Interviewer: What surface does this binder cover?

Designer: It covers a helix with exposed aromatic and aliphatic side chains, plus nearby loops, one of them acidic. The target is a bacterial polymerase nucleotidyl transferase domain-containing protein, and the binder is an antibody Fv. Every structure and outcome here is computed, and none is measured.

Interviewer: The target sequence is: MVELKEIESLSKRIVKEFNPERIILFGSYAYGEPGPDSDVDLLVILRFEGRNFWKSLEILNRVNPSFPLELLARRPEDTSRRYSEGDPLIREALDRGKVLYERNG

The starting antibody is: VH: QVQLVQSGAEVKKPGSSVKVSCKASGGNFRKHQTHWVRQAPGQGLEWMGGIFLIKDTIDYNQRFKGRVTITADESTSTAYMELSSLRSEDTAVYYCARGIEFLAHYRFFAYWGQGTLVTVSS VL: DIVMTQTPLSLSVTPGQPASISCRSSQSLLNSEGGLILHWYLQKPGQSPQLLIYFAFFRLSGVPDRFSGSGSGTDFTLKISRVEAEDVGVYYCMQSLQLPPTFGQGTKLEIK

The two are predicted to dock like this:
């Protein structure tokens, strides 16, 4: 199992390298019972150009986490739109997730 | 850090079998795929198959169908590849390999064992 | 099976000069998420292969920044901006978009 301090340390590295608007922990580590096989799930909200897939990989490559992690890079405007459209993943993350970082809310 | 340590070199006769082990340390054995890649003398790399314990899947290269068996023992964090009905063309270095922690669902190989030379001669 | 074709098969480079290796796939390596599922390895003499670049563009942690990857669709390039003696060996591209994963034939890099 991944310790919360490892997740928080990773979050601080993402903030330092990418200056995001928000980082949200969701899934079993946020509101479930994580098991040994559970992934850490992060939603990283930031401004960028290009496809979400590439930005997610760029962040992962730069911070090089030592534990299994699902990281979703999303733009603020797209996050708001998907939320209003009822995207179940985005809604669950925003409604039930734990905010690890938020820039001057 | 992830390390993959393989069993030692083997000399085999045609028609026999060989079983190569790959012991992992570091990382989560269940959540990573372990793959087998071979390299014949003077030739390139050829994927043989892989096992993904958390998904309960094993994939084989069809070129080896019926001759390759891949297994794993979670209690020892050890994967195995057995190649049967050996021929002289099976002389090669056999590698185990796995990906990185945060991209474990994808097939690319960041960590490699040291290789196991299998020589098949009559 | 997806066929991977590398060019050149060998090259000799003066230290400090750039090098470029091409890899062409028989079909597009773009997945449904927009990723290019193409990876580059170096096998130094007497050693196991080592990963340099994954998903066409991303250097593995610890790989020097003189290595860079580029490409689209079916055409991919590995570049070394300034070749050093430690870069000698055989370079392989590999696709893993489809089973079986397949490698190119290799490109041997030597220092002149």
């Amino acid at each position: 199992m991944v310790e919360l301090k490892e997740i928080e340390s990773l979050s601080k590295r993402i903030v330092k390298e990418f200056n995001p608007e928000r980082i949200i922990l969701f899934g079993s580590y946020a509101y479930g019972e994580p098991g040994p096989d559970s992934d850490v799930d992060l939603l990283v909200i930031l401004r960028f150009e290009g496809r979400n897939f590439w930005k997610s990989l760029e962040i992962l490559n730069r911070v090089n986490p030592s534990f299994p992690l699902e990281l979703l890079a999303r733009r603020p405007e797209d996050t708001s739109r998907r939320y209003s459209e009822g995207d179940p993943l985005i809604r669950e993350a925003l409604d039930r997730g734990k905010v690890l970082y938020e820039r001057n809310g | 850090q992830v390390q993959l340590v393989q069993s030692g070199a083997e000399v085999k006769k045609p028609g026999s079998s060989v079983k190569v082990s790959c012991k992992a340390s570091g990382g989560n054995f269940r959540k990573h795929q372990t793959h087998w890649v071979r390299q014949a003398p003077g030739q390139g790399l050829e994927w043989m198959g892989g096992i993904f314990l958390i998904k309960d899947t094993i994939d084989y290269n069809q070129r080896f169908k019926g001759r390759v068996t891949i297994t794993a023992d979670e209690s020892t964090s050890t994967a195995y590849m057995e190649l049967s009905s050996l021929r002289s063309e099976d002389t090669a270095v056999y590698y185990c390999a796995r990906g990185i922690e945060f991209l474990a669902h994808y097939r690319f190989f960041a960590y490699w064992g040291q290789g196991t030379l299998v020589t098949v001669s009559s | 099976d997806i066929v991977m074709t590398q060019t050149p098969l060998s090259l000799s480079v003066t230290p400090g000069q750039p090098a470029s290796i091409s890899c062409r796939s028989s079909q597009s390596l773009l997945n449904s998420e927009g990723g290019l599922i193409l990876h580059w390895y170096l096998q130094k003499p007497g050693q196991s292969p080592q990963l340099l670049i994954y998903f066409a563009f991303f250097r593995l942690s610890g790989v020097p920044d003189r290595f860079s990857g580029s490409g689209s669709g079916t055409d991919f390039t590995l570049k070394i901006s300034r070749v050093e003696a430690e870069d000698v060996g055989v370079y392989y591209c590999m696709q893993s978009l489809q089973l079986p994963p397949t490698f190119g034939q290799g490109t041997k890099l030597e220092i002149k």

Numbering runs sequentially along each chain, without an antibody scheme. How do the chains sit?

Designer: The light chain lies against target F53, W54, L57, E58 and N61 on the helix. The third heavy-chain binding loop reaches the helix end and the loop after it, while heavy-chain R30 and K31 form salt bridges with target D37 and D39. Each trial starts from the best design so far, the parent.

Interviewer: The first trial combines heavy-chain K31H and F102M with light-chain G35V. K31 contacts target D37, D39 and P68, F102 rests on target L60, N64 and P65, and G35 grazes target F53 and W54. Do these swaps reduce binding?

Designer: Yes, they reduce predicted binding, so the parent stays. The variant has no reliable placement on the target, leaving its contacts unknown. Losing lysine's salt bridge may matter, but no single swap can be blamed.

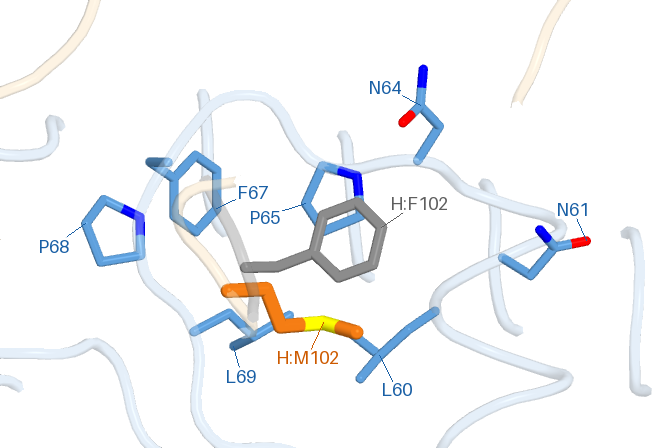
Heavy-chain F102M is overlaid on the parent's pose near target L60, N64 and P65, with the old side chain gray, the new one orange and target residues blue. Only one of the repeated predictions is pictured each time, with dashes for its possible hydrogen bonds; the text goes by what most predictions agree on, which may be fewer bonds.

Interviewer: Next come heavy-chain F102Y and light-chain L36E and A56V. F102 has those same contacts, L36 leans on target W54, and A56 has no steady partner. Do they make the binder stickier?

Designer: Yes, far stickier by prediction, and this becomes the parent. Y102 keeps the packing and adds a hydrogen bond to target N61. E36 forms a salt bridge with target R51, and V56 just brushes target W54. The backbone hydrogen bond from light-chain G34 shifts from target W54 to R51, and heavy-chain H105 bonds to target D39. The new charge pair plausibly helps, though the swaps aren't separated.

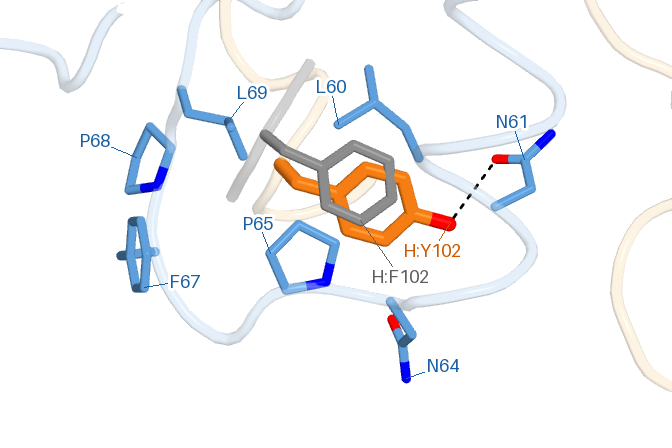
Heavy-chain F102Y is shown with target L60, N61, N64 and P65.

Interviewer: Heavy-chain Y102 now touches target L60, N61, N64 and P65. Would you keep a Y102V variant or drop it?

Designer: Drop it; modelled binding suffers. Of those four residues, valine reaches only P65. It is probably too short to span the patch a ring covers.

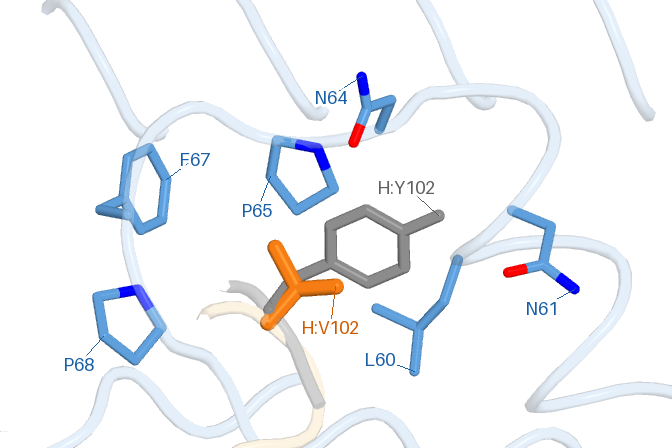
Heavy-chain Y102V is shown with target L60, N61, N64 and P65.

Interviewer: Heavy-chain I54, in the second binding loop, sits against target D37. Is I54S likely to be harmful?

Designer: No, it is predicted to be beneficial, and it carries forward. Serine still sits against D37, so the contacts don't explain the gain. A small polar group may suit a charged, water-loving neighbour better than a hydrocarbon does.

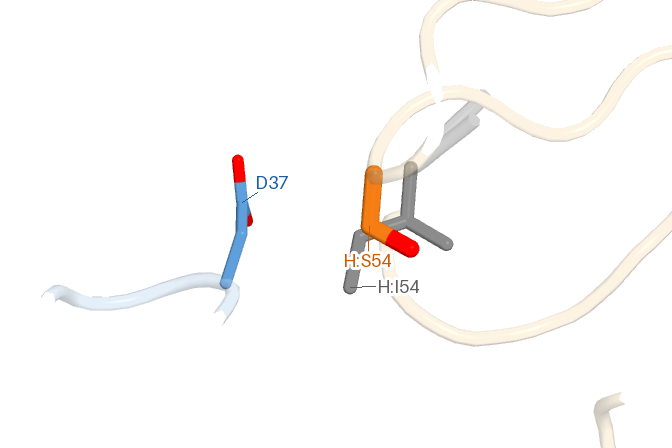
Heavy-chain I54S is shown beside target D37.

Interviewer: Heavy-chain Y102F removes the hydroxyl from the tyrosine, which hydrogen-bonds to target N61. Which binds more tightly, this variant or the parent?

Designer: The variant is expected to, and it becomes the parent. Phenylalanine loses that bond but keeps target L60, N64 and P65. Heavy-chain A104 gains contact with target P68, and light-chain F58 with target E58 and N61. Perhaps the hydroxyl doesn't repay the cost of shedding its water. This also suggests that the second trial's gain comes from one or both light-chain swaps.

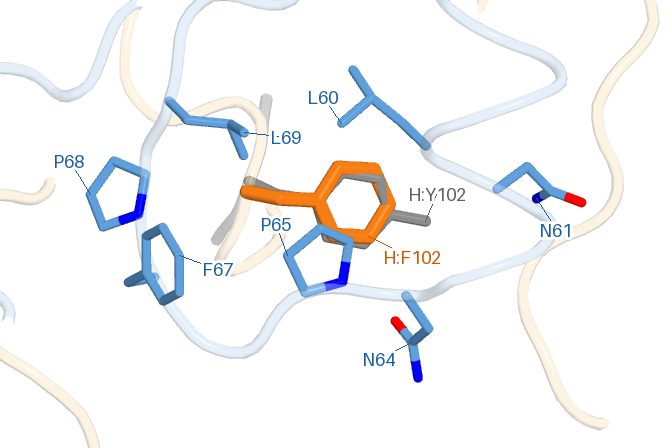
Heavy-chain Y102F is shown with target L60, N61, N64 and P65.

Interviewer: Take heavy-chain H105N with light-chain F58Y. H105 hydrogen-bonds to target D39, while F58, in the second light-chain loop, lies across target W54, L57, E58 and N61. Is that an improvement?

Designer: No, a large predicted regression. N105 bonds to both target D39 and E70, but Y58 holds only target W54 and L57, and light-chain R59 loses its backbone hydrogen bond to target N61. Polar contacts gained elsewhere apparently don't compensate. This trial alone can't assign the damage to either swap.

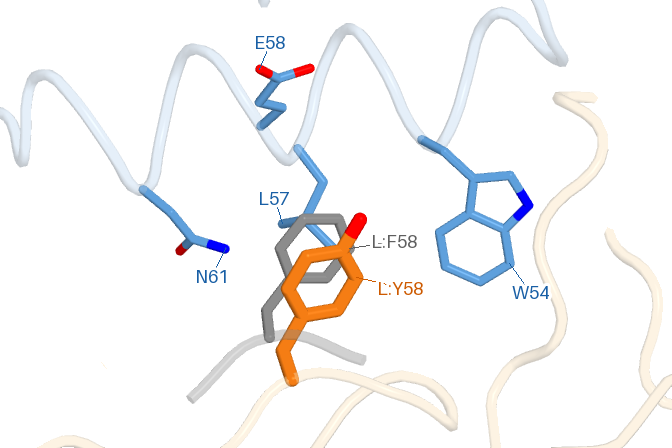
Light-chain F58Y is shown with target W54, L57, E58 and N61.

Interviewer: In the same loop, light-chain F55 presses on target F53 and L57. Does F55I reduce binding?

Designer: Yes, computed binding falls sharply. Isoleucine touches both residues and target W54 too, yet heavy-chain contacts with target S38, S66 and P68 disappear. My inference is that a branched side chain in place of the flat ring changes how the whole antibody seats.

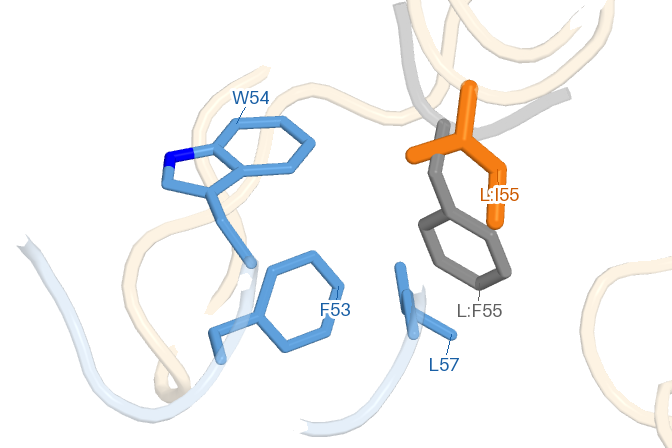
Light-chain F55I is shown with target F53, W54 and L57.

Interviewer: Heavy-chain K55, in the second loop, forms a salt bridge with target D39. Does K55R make the binder stickier?

Designer: No, it is predicted to be about equally sticky, so the parent keeps lysine. Arginine makes the same bridge, suggesting that either positive side chain serves.

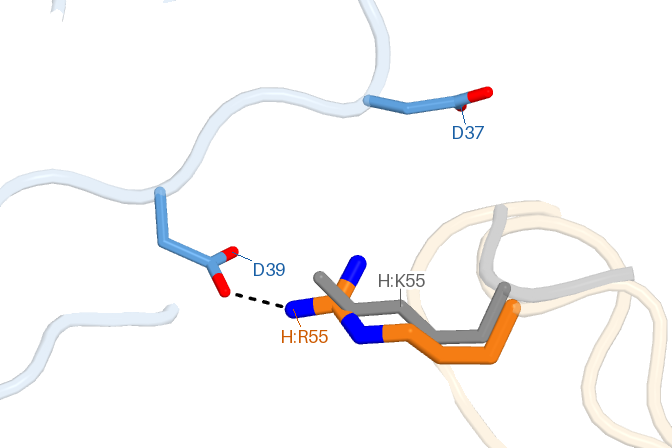
Heavy-chain K55R is shown with target D37 and D39.

Interviewer: Heavy-chain R107, in the third loop, has no lasting contact with the target. Would you keep R107P or drop it?

Designer: Drop it; predicted binding suffers badly. Proline makes no steady contact either, but heavy-chain E101 lets go of target S66, and light-chain F58 and R59 lose target N61. Proline restricts the backbone and lacks an amide hydrogen, so it may distort a loop that positions other residues.

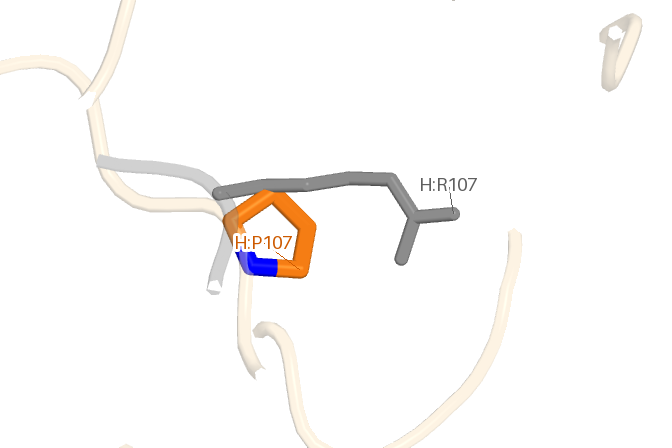
Heavy-chain R107P is shown with no target residue close enough to draw.

Interviewer: Light-chain G35, in the first loop, only skims target R51, F53 and W54. Is G35L likely to be harmful?

Designer: Yes, very harmful in the prediction. Leucine settles against target F53, W54 and L57, but heavy-chain S54, K55 and A104 lose their contacts with target D37, D39 and P68. The bulk may wedge the partners apart, or the loop may need glycine's flexibility.

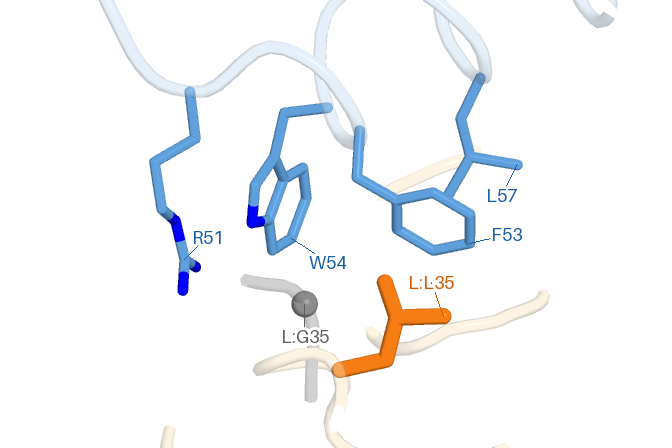
Light-chain G35L is shown with target R51, F53, W54 and L57.

Interviewer: Now light-chain F58Y comes alone, changing the ring that covers target W54, L57, E58 and N61. Which binds more tightly, variant or parent?

Designer: The parent, by a wide computed margin. Tyrosine again loses target E58 and N61, and light-chain R59 again loses its backbone bond. So this swap is damaging even without heavy-chain H105N. The site probably cannot fit the hydroxyl without shifting the ring.

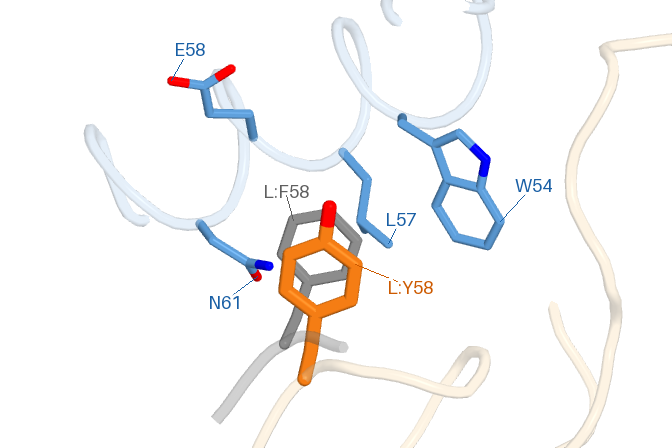
The single swap light-chain F58Y is shown with target W54, L57, E58 and N61.

Interviewer: Consider light-chain E33Y, F58M and R59S together. E33 touches target F53, F58 covers that same helix patch, and R59 has its backbone bond to target N61. Is this an improvement?

Designer: No, a predicted regression. Y33 still touches target F53, and S59 keeps the bond, which needs no particular side chain. M58 retains target L57 and E58 but loses W54 and N61. The missing ring is a reasonable suspect, although the other swaps may contribute.

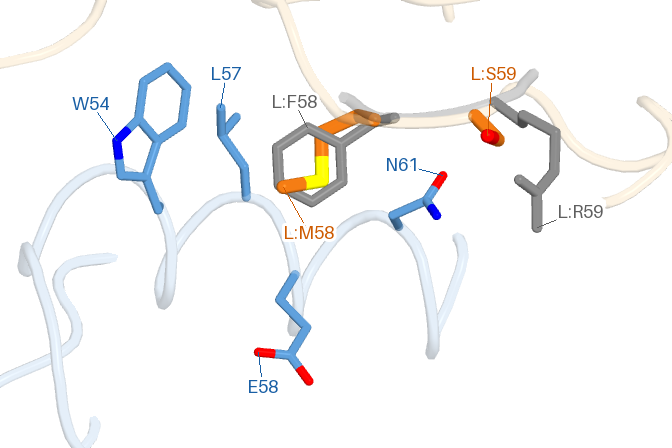
Light-chain F58M and R59S are shown with target W54, L57, E58 and N61.

Interviewer: Heavy-chain Y106 rests on target F53, which light-chain I37 scarcely reaches. Does pairing Y106A with I37Y reduce binding?

Designer: No, it increases predicted binding, and both swaps enter the parent. A106 has no steady contact, while Y37 takes over against target F53. Heavy-chain F102 gains a backbone-to-backbone hydrogen bond with target L69, though heavy-chain L103 eases off target L57. The light chain may present the ring at a better angle, with alanine making room, but neither swap is tested alone.

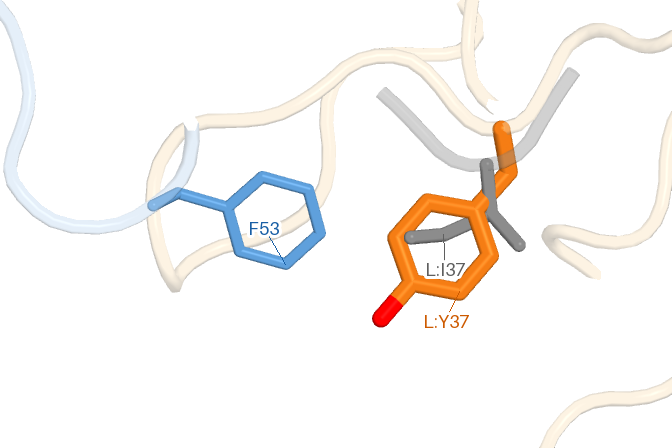
Light-chain I37Y is shown beside target F53.

Interviewer: Next are heavy-chain L103N and light-chain G35A and F58T. L103 lightly touches target L57 and L60, G35 skims target R51, F53 and W54, and F58 holds its helix patch. Is this variant stickier?

Designer: No, it is expected to be far less sticky. The modelled complex is too uncertain to read contacts from. Losing the F58 ring would fit earlier trials, but any of the three could be responsible.

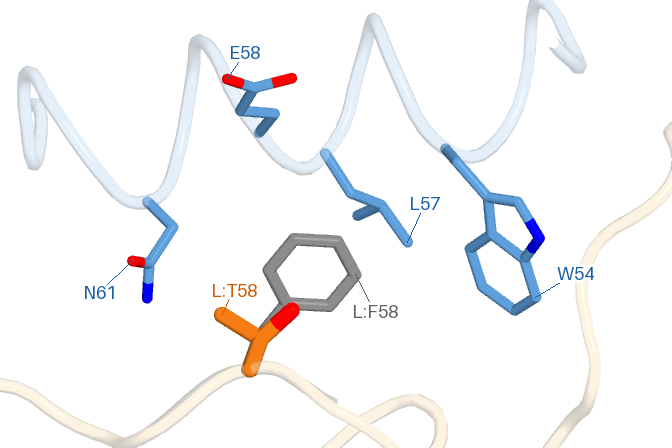
Light-chain F58T is overlaid on the parent's pose near target W54, L57, E58 and N61.

Interviewer: What about heavy-chain F102L with light-chain L30Q? F102 covers target L60, N64 and P65 and bonds to the L69 backbone, while L30 grazes target R51. Keep or drop?

Designer: Drop it; computed binding suffers greatly. L102 still touches the patch and adds target N61, but the bond to L69 goes, as do contacts elsewhere with target S38, E58 and S66. Q30 still only grazes target R51. Phenylalanine's shape may seat the loop better, though an effect of L30Q can't be excluded.

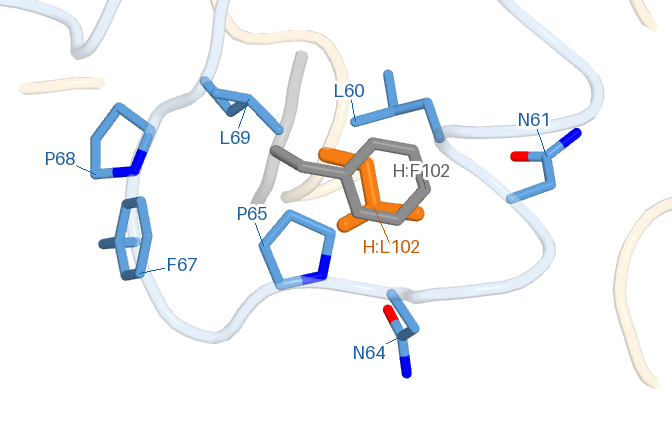
Heavy-chain F102L is shown with target L60, N61, N64, P65 and L69.

Interviewer: Which design is best overall?

Designer: The current parent, which is predicted to bind far better than the start and has a confidently modelled interface. It carries heavy-chain I54S and Y106A and light-chain L36E, I37Y and A56V, with heavy-chain position 102 back at phenylalanine.

Its sequence is: VH: QVQLVQSGAEVKKPGSSVKVSCKASGGNFRKHQTHWVRQAPGQGLEWMGGIFLSKDTIDYNQRFKGRVTITADESTSTAYMELSSLRSEDTAVYYCARGIEFLAHARFFAYWGQGTLVTVSS VL: DIVMTQTPLSLSVTPGQPASISCRSSQSLLNSEGGEYLHWYLQKPGQSPQLLIYFVFFRLSGVPDRFSGSGSGTDFTLKISRVEAEDVGVYYCMQSLQLPPTFGQGTKLEIK

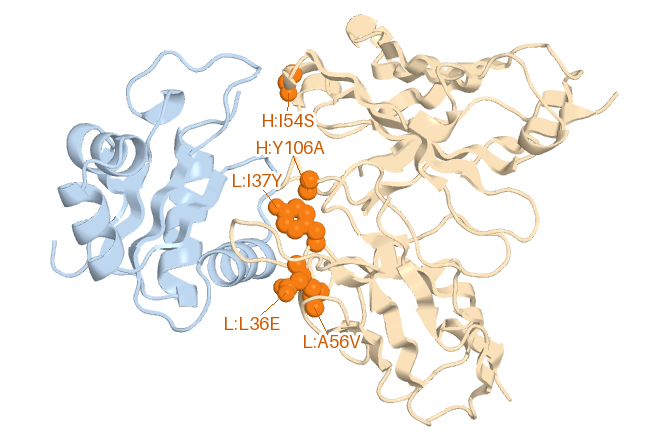
The whole final complex is shown with the target pale blue, the binder pale orange and side chains that differ from the start as orange spheres.

Interviewer: So what does this target want from a binder?

Designer: The predictions favor aromatic rings along the helix. Light-chain Y37, F55, F57 and F58 cover target F53, W54 and L57, and heavy-chain F102 covers target L60, N64 and P65. Phenylalanine beats tyrosine at both light-chain 58 and heavy-chain 102. Light-chain Y54 and the R59 backbone supply hydrogen bonds to target N61.

Around that core, they favor matching charge and polarity: heavy-chain R30, K31 and a small polar S54 by target D37 and D39, either lysine or arginine at heavy-chain 55, and probably an acidic light-chain E36 opposite target R51. They disfavor replacing light-chain F55 or F58, shrinking heavy-chain F102, adding bulk at light-chain G35 and putting proline at heavy-chain 107. An added local contact tends not to pay when the rest of the interface loosens.